The starting design is a 77-residue, three-helix minibinder against a DUF2505 domain-containing protein from Mycobacteriales. All structures and binding outcomes here are computed, and none comes from an assay.

Target sequence (possibly one domain of the protein): MAREFEVEVSSSATPEQILAAFGRAEYWHDRFAEFDNHTVLDDLTVDGGRTEVVTVQDLGHDALPSLLTKVYRRGLTIRTTETWVTVEKDVVRGELVVEVTGAPGSGGGTAEIAPDGDGSRMTFSGVVAVPVPLLGGKIESHVAQEFTLHIPVIQEFTTEWVRTHD

Starting binder: SKEYKEEELKELEEELKELIKEILEIEDDDEALEKILDAVAIYNAFMQAMGYGKDSEEEKIARIIKFLKEVIEELKN

In silico complex, binder last:
């Protein structure tokens, strides 16, 4: 059974500023350096008010401690596709699809970034699915909880990035 | 120091092994080990995707230990 979650976070950056950041490869490379060294930008397409981003995290065997890699030989790859569009003059919407190769798992979500004062407010609605009998539900709960804590941290990074690159 | 960290890592590794063994004794399933390893790998993969990719070996193991203890408590109930 999949686990749903929702988080809301404010930013001093406007929806337009955030969307513009997502359209720049420099932003993604800086974000990867800040949070994860194994992620690469596989595609970045900006077409009018639409930005499509594909990232790939090739974990190989690094998802497990070295002790366990002796008995677990499957490599893991995570591919995330994000589509961000302006849907009103001032509103940005995102759709995310997370695909795992090598083990059963997936995720995704939708985001709306709307004006709020001089900045913005983002609402993110997500889902995590780990269809592993017995164990999957616990993983889904832990991961969903961590997403609710981590998404605001990412938005704070984006806010500061916008401030220092504008 | 260095010797102290190596002993801490070994203690965590032994605890992890014991927890997996305990689950395998409860689960009479030919594929139980593979399922545990898939679950742990997916868990850490999602954590790395959220920016925890710089976790040390000790931190990865500690996270797994906490998770497996919760699983074991559920299995015993």
């Amino acid at each position: 059974m999949a686990r749903e979650f929702e988080v809301e976070v404010s930013s001093s950056a406007t929806p337009e500023q955030i969307l513009a950041a997502f359209g720049r490869a420099e932003y993604w490379h800086d974000r990867f350096a800040e949070f994860d060294n194994h992620t690469v930008l596989d595609d970045l397409t900006v077409d009018g008010g639409r930005t499509e981003v594909v990232t790939v995290q090739d974990l190989g065997h690094d998802a497990l401690p070295s002790l366990l890699t002796k008995v677990y030989r499957r490599g893991l790859t995570i591919r995330t596709t994000e589509t961000w569009v302006t849907v009103e003059k001032d509103v940005v919407r995102g759709e995310l699809v997370v695909e795992v190769t090598g083990a059963p798992g997936s995720g995704g979500g939708t985001a709306e970034i709307a004006p709020d004062g001089d900045g913005s407010r983002m609402t993110f609605s997500g889902v995590v699915a780990v269809p592993v009998p017995l164990l999957g539900g616990k993983i889904e709960s832990h991961v969903a909880q961590e997403f609710t804590l981590h998404i605001p941290v990412i938005q704070e990074f984006t806010t500061e990035w916008v401030r220092t690159h504008d | 120091s260095k010797e102290y960290k190596e002993e801490e890592l070994k203690e965590l590794e032994e605890e992890l092994k014991e927890l997996i063994k305990e689950i395998l004794e409860i689960e009479d399933d030919d594929e139980a080990l593979e399922k545990i390893l898939d679950a742990v790998a997916i868990y850490n993969a999602f954590m790395q995707a959220m920016g925890y990719g710089k976790d040390s070996e000790e931190e990865k193991i500690a996270r797994i230990i906490k998770f497996l203890k919760e699983v074991i408590e559920e299995l015993k109930n």

The binder's second helix supplies most contacts, lying against target residues including L64, Y72, A103, I139 and V143. Its first helix touches target L67 and L68, and its third reaches target P65, K138 and H142. Every replacement below is in the binder, and each candidate is compared with the working design, the best so far.

## Candidate 1

What does A39E do in the second helix?

Result: It is expected to enhance affinity greatly and enters the working design. Alanine touched target L135 and I139. Glutamate lies along target V132 through L135 and hydrogen-bonds to the backbone of L134 and L135. A target loop becomes a helix here, so exposed backbone NH groups probably welcome the carboxylate.

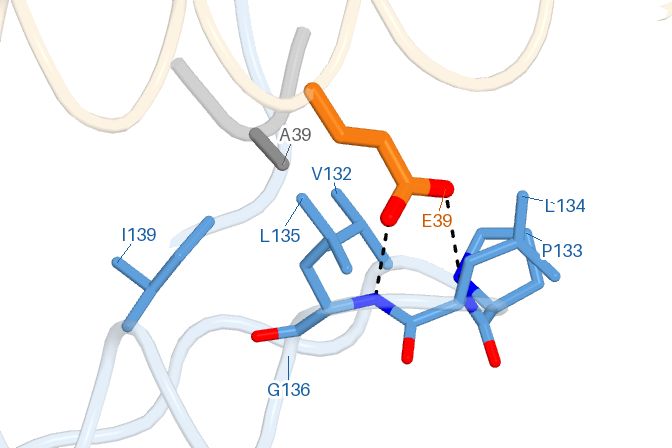
A39E beside target V132 through L135, with the old side chain gray, the new one orange and target residues blue. Dashes in these pictures mark polar contacts in a single prediction; the text counts only contacts that most of the models share.

## Candidate 2

How does D38N+A41G fare?

Result: Predicted affinity is about the same, so the working design stays. Asparagine gives up the salt bridge to target R74, and glycine retains little of alanine's contact with target L64 and Y72. Neither interaction appears essential.

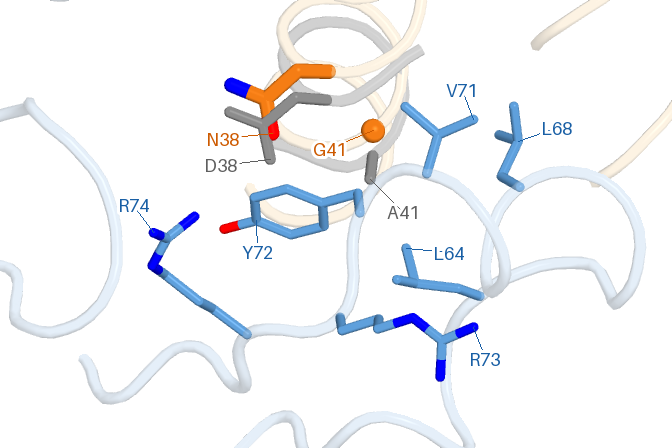
D38N+A41G near target L64, Y72 and R74.

## Candidate 3

What follows from A45M+K54D?

Result: The pair is expected to enhance affinity, and both are kept. In the second helix, methionine adds target Y72 to alanine's contact with L76. In the following loop, aspartate loses lysine's hydrogen bonds to the backbone of target A33 and E34. Fuller hydrophobic packing is a plausible cause, though neither replacement is tested alone.

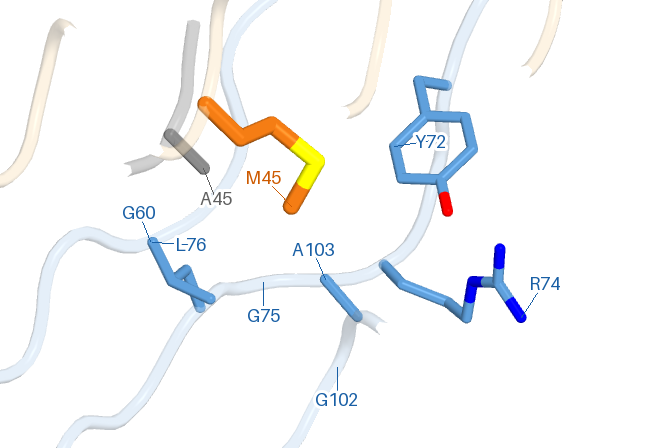
A45M near target Y72 and L76.

## Candidate 4

Where does E39A+Q48K lead?

Result: A large reduction in affinity is expected, and the pair is dropped. Alanine cannot make glutamate's hydrogen bonds to the target backbone. Lysine, late in the second helix, forms a salt bridge with target D62, which apparently cannot compensate.

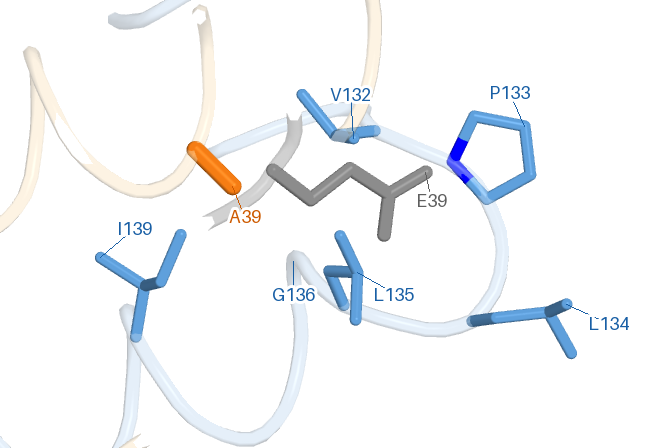
E39A beside target V132 through L135 and I139.

## Candidate 5

What about Q48K alone?

Result: Affinity is expected to hold steady, and the working design stands. Lysine touches target L59, as glutamine did, and adds a hydrogen bond to its backbone. This points to E39A as the source of the previous loss.

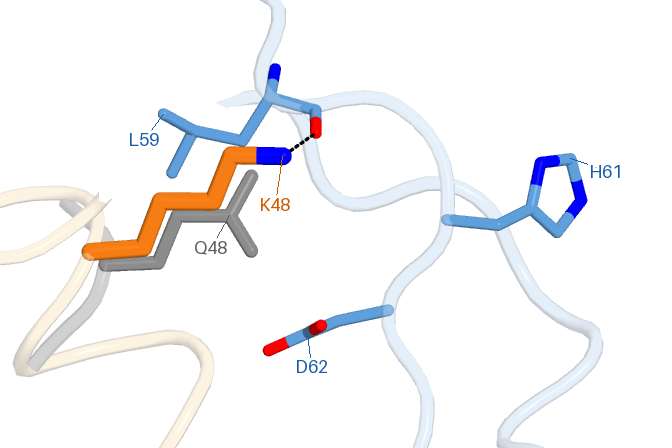
Q48K near target L59, H61 and D62.

## Candidate 6

Does E27M+E34T matter?

Result: With little change in predicted affinity, neither is kept. Methionine in the first helix settles against target L134, which glutamate only grazed. Binder position 34 has no lasting target contact with either side chain.

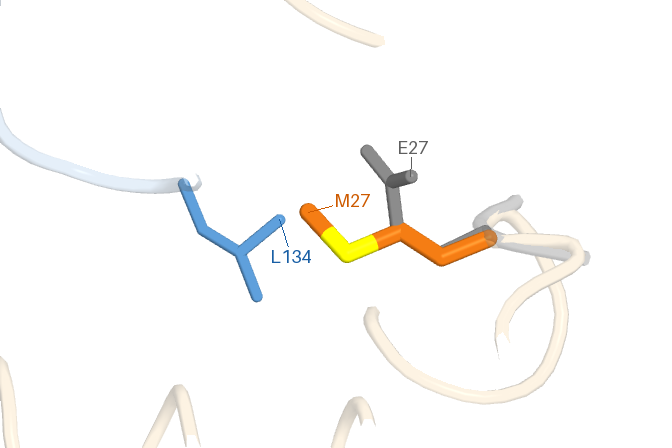
E27M beside target L134.

## Candidate 7

How does the second helix take Y43W+A49Y?

Result: This candidate is expected to reduce affinity and is set aside. Tryptophan still meets target I139 and H142 but loses tyrosine's hydrogen bond to H142. The new Y49 touches target Q57 and I78, while the binder's backbone hydrogen bond to Q57 disappears. Either bulkier side chain could be responsible.

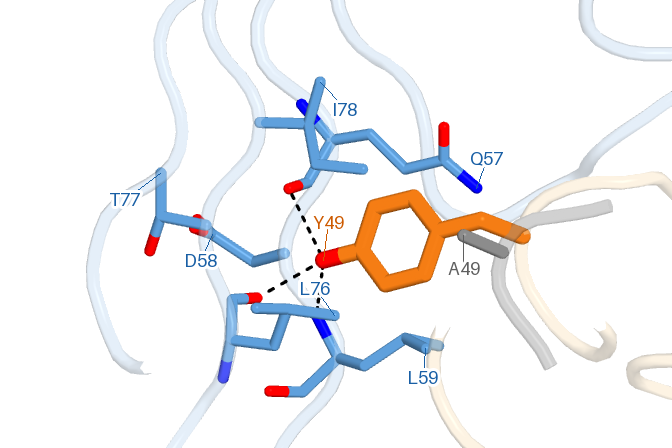
A49Y near target Q57 and I78.

## Candidate 8

What happens with I42A, midway along the second helix?

Result: On its own, it is expected to reduce affinity sharply, so isoleucine stays. Isoleucine rested against target A103 and P104, whereas alanine scarcely reaches A103. The shorter side chain probably leaves a hydrophobic space unfilled.

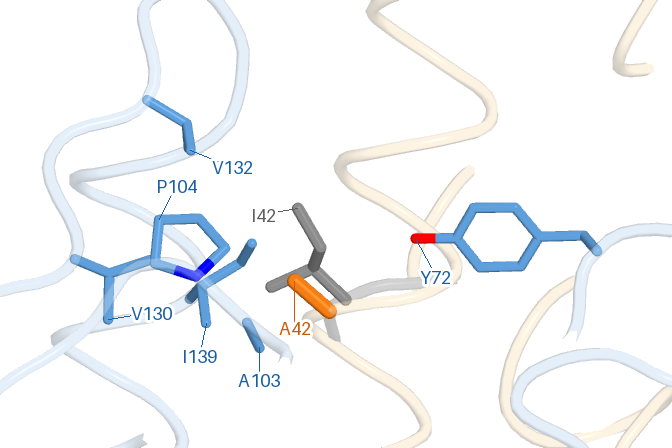
I42A near target Y72, A103 and P104.

## Candidate 9

What is the effect of D38Q+E39A?

Result: Reduced affinity is expected, and neither is adopted. Glutamine reaches target Y72, where aspartate had no stable contact in the working design. Alanine retains only target L135, and losing the backbone hydrogen bonds again seems the likeliest cause.

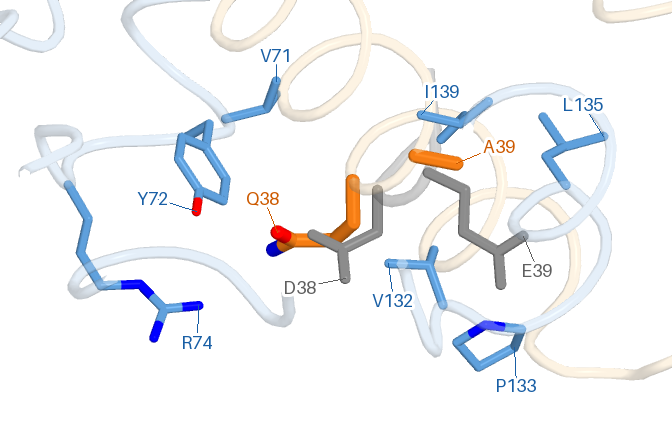
D38Q+E39A near target Y72, P133 and L135.

## Candidate 10

How does K17S+M45I compare?

Result: Predicted affinity is essentially unchanged, as is the working design. Serine in the first helix nearly loses lysine's contact with target L67. Isoleucine meets target Y72 and L76 just as methionine does, suggesting that either hydrophobic side chain can serve.

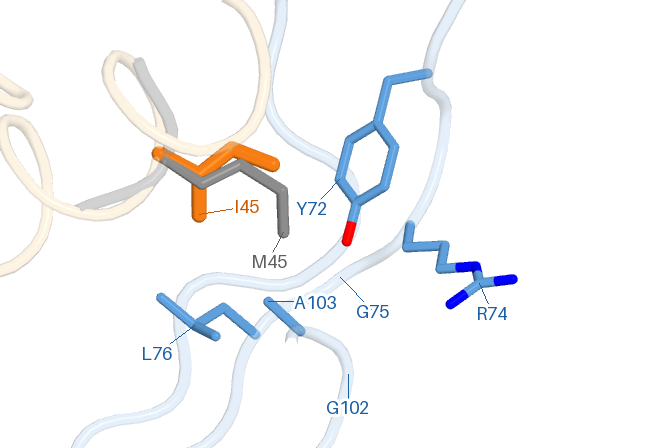
M45I near target Y72 and L76.

## Candidate 11

What does Q48A do?

Result: Affinity is expected to stay level, so it is not kept. Glutamine lay against target L59 and D62, while alanine only brushes L59 and A63. With lysine also tolerated, this position seems undemanding.

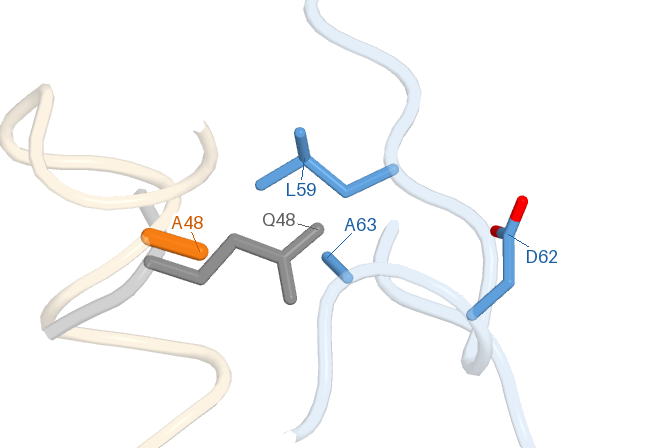
Q48A near target L59, D62 and A63.

## Candidate 12

What comes of E39A+M47S?

Result: The pair is expected to reduce affinity greatly and is discarded. The backbone hydrogen bonds to target L134 and L135 vanish. Serine also gives up nearly all of methionine's contact with target H142, V143 and E146, but its share of the loss cannot be separated.

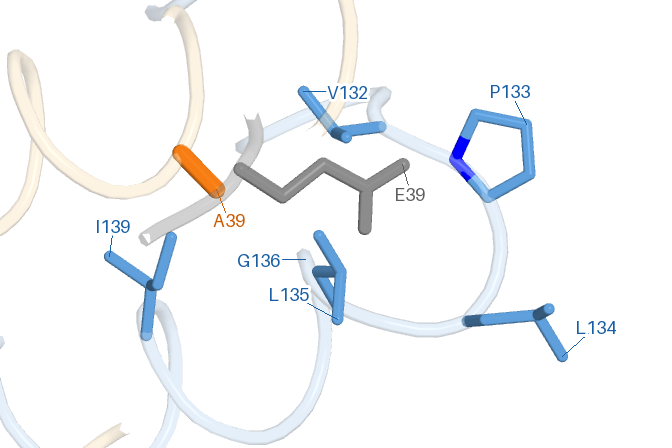
E39A beside target P133, L134 and L135.

## Candidate 13

How does the interface respond to I42V+F46V?

Result: A reduction in affinity is expected, so both originals remain. V42 touches target Y72 and P104 but loses A103. Phenylalanine spanned target V100, A103, V130 and V143, of which V46 keeps only V143. The two valines probably underfill this nonpolar region.

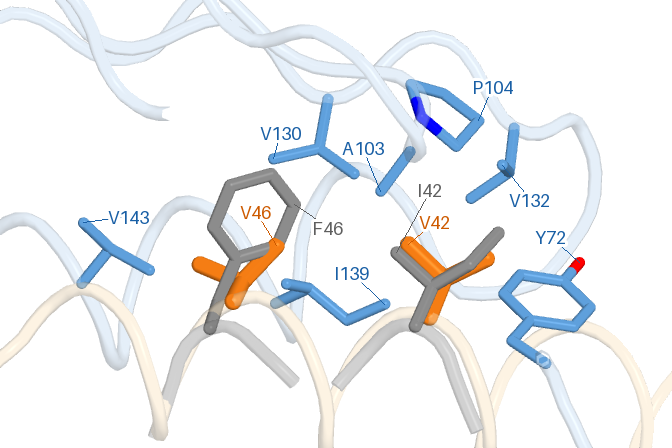
I42V+F46V near target A103, P104, V130 and V143.

## Candidate 14

What about I20L+E34M, in the first and second helices?

Result: These replacements are expected to reduce affinity and are left behind. Neither position holds a lasting target contact before or after, so direct contacts do not explain the result. Elsewhere, binder Y43 and M47 lose interactions with target H142, perhaps through a shift in fit.

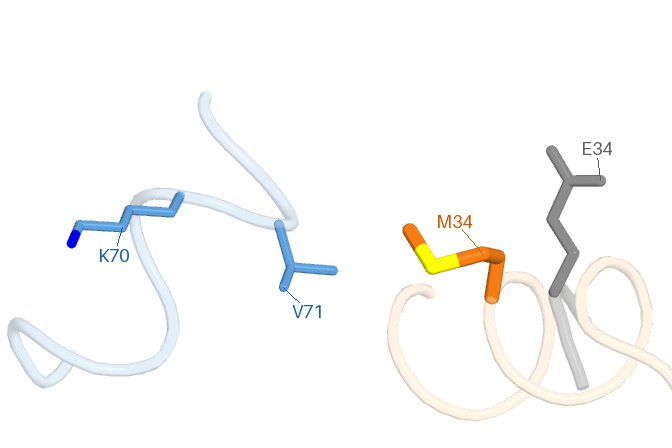
E34M with target K70 and V71.

## Candidate 15

What does L16Y+Q48A bring?

Result: Enhanced affinity is expected, and both join the working design. In the first helix, tyrosine lies against target L67, where leucine met L68. Alanine again sheds most contact with target L59 and D62. Since Q48A alone was neutral, L16Y probably drives the gain, perhaps by covering L67 with its ring.

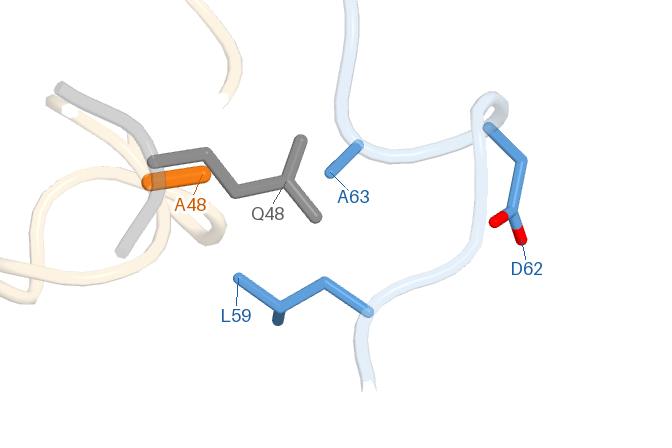
Q48A beside target L59, D62 and A63.

## Candidate 16

How does E39S+M45A fare?

Result: This pair is expected to reduce affinity substantially, and the working design is retained. Serine touches target L135 and I139 but seems too short to make glutamate's backbone hydrogen bonds. Methionine had by now nestled among target L59, H61, L64, G75 and L76, whereas alanine makes only glancing contacts. Both losses may contribute.

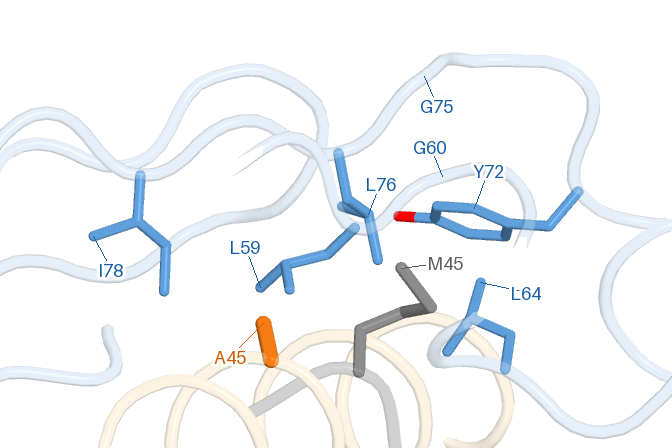
M45A near target L59, L64, G75 and L76.

## Candidate 17

What follows from N44F+V71I?

Result: Predicted affinity barely moves, and neither is carried forward. Phenylalanine keeps asparagine's contact with target L64 and trades L68 for P65. In the third helix, isoleucine keeps valine's contact with target L135 but loses K138. The extra bulk brings no evident benefit.

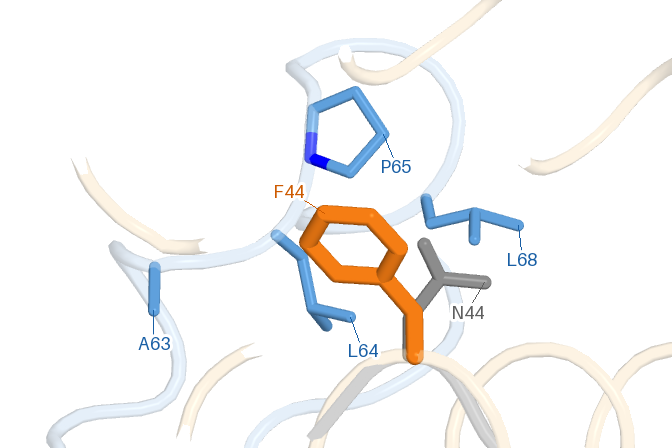
N44F near target L64, P65 and L68.

## What the target wants

The best design overall is candidate 15, carrying L16Y+A39E+A45M+Q48A+K54D. It is expected to have much higher affinity than the start, and its interface is modelled with confidence.

Final binder: SKEYKEEELKELEEEYKELIKEILEIEDDDEALEKILDEVAIYNMFMAAMGYGDDSEEEKIARIIKFLKEVIEELKN

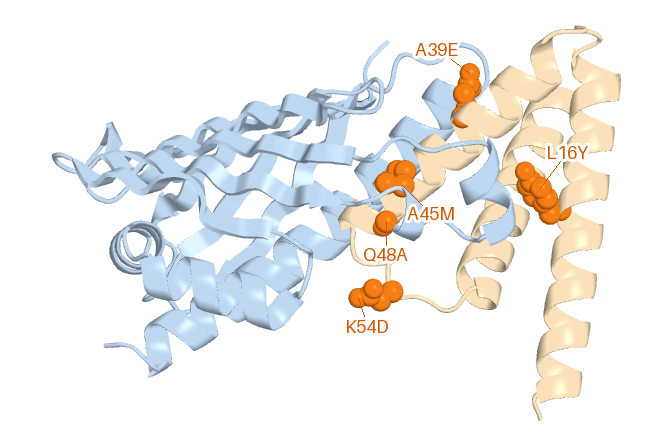
The final complex, with the target pale blue, the binder pale orange and side chains that differ from the start as orange spheres.

The predictions favor a binder whose second helix combines a polar anchor with hydrophobic packing. The anchor is E39, hydrogen-bonded to the backbone of target L134 and L135. Every candidate with alanine or serine in its place fares worse.

Binder I42 needs its nonpolar bulk near target A103. Less directly, paired replacements support a large hydrophobic side chain at binder position 46, facing target V100, V130 and V143, and methionine or isoleucine at 45, facing target L76. In the first helix, tyrosine is favored at 16, against target L67. Binder Y43 and M47 are worth keeping against target H142, though neither is tested alone.

Binder position 48 tolerates glutamine, lysine or alanine. D54 has no demonstrated benefit of its own and ends up near the like charge of target D36. Above all, the predictions argue against shortening E39 or I42, and also against shrinking positions 42 and 46 together or enlarging 43 and 49 together.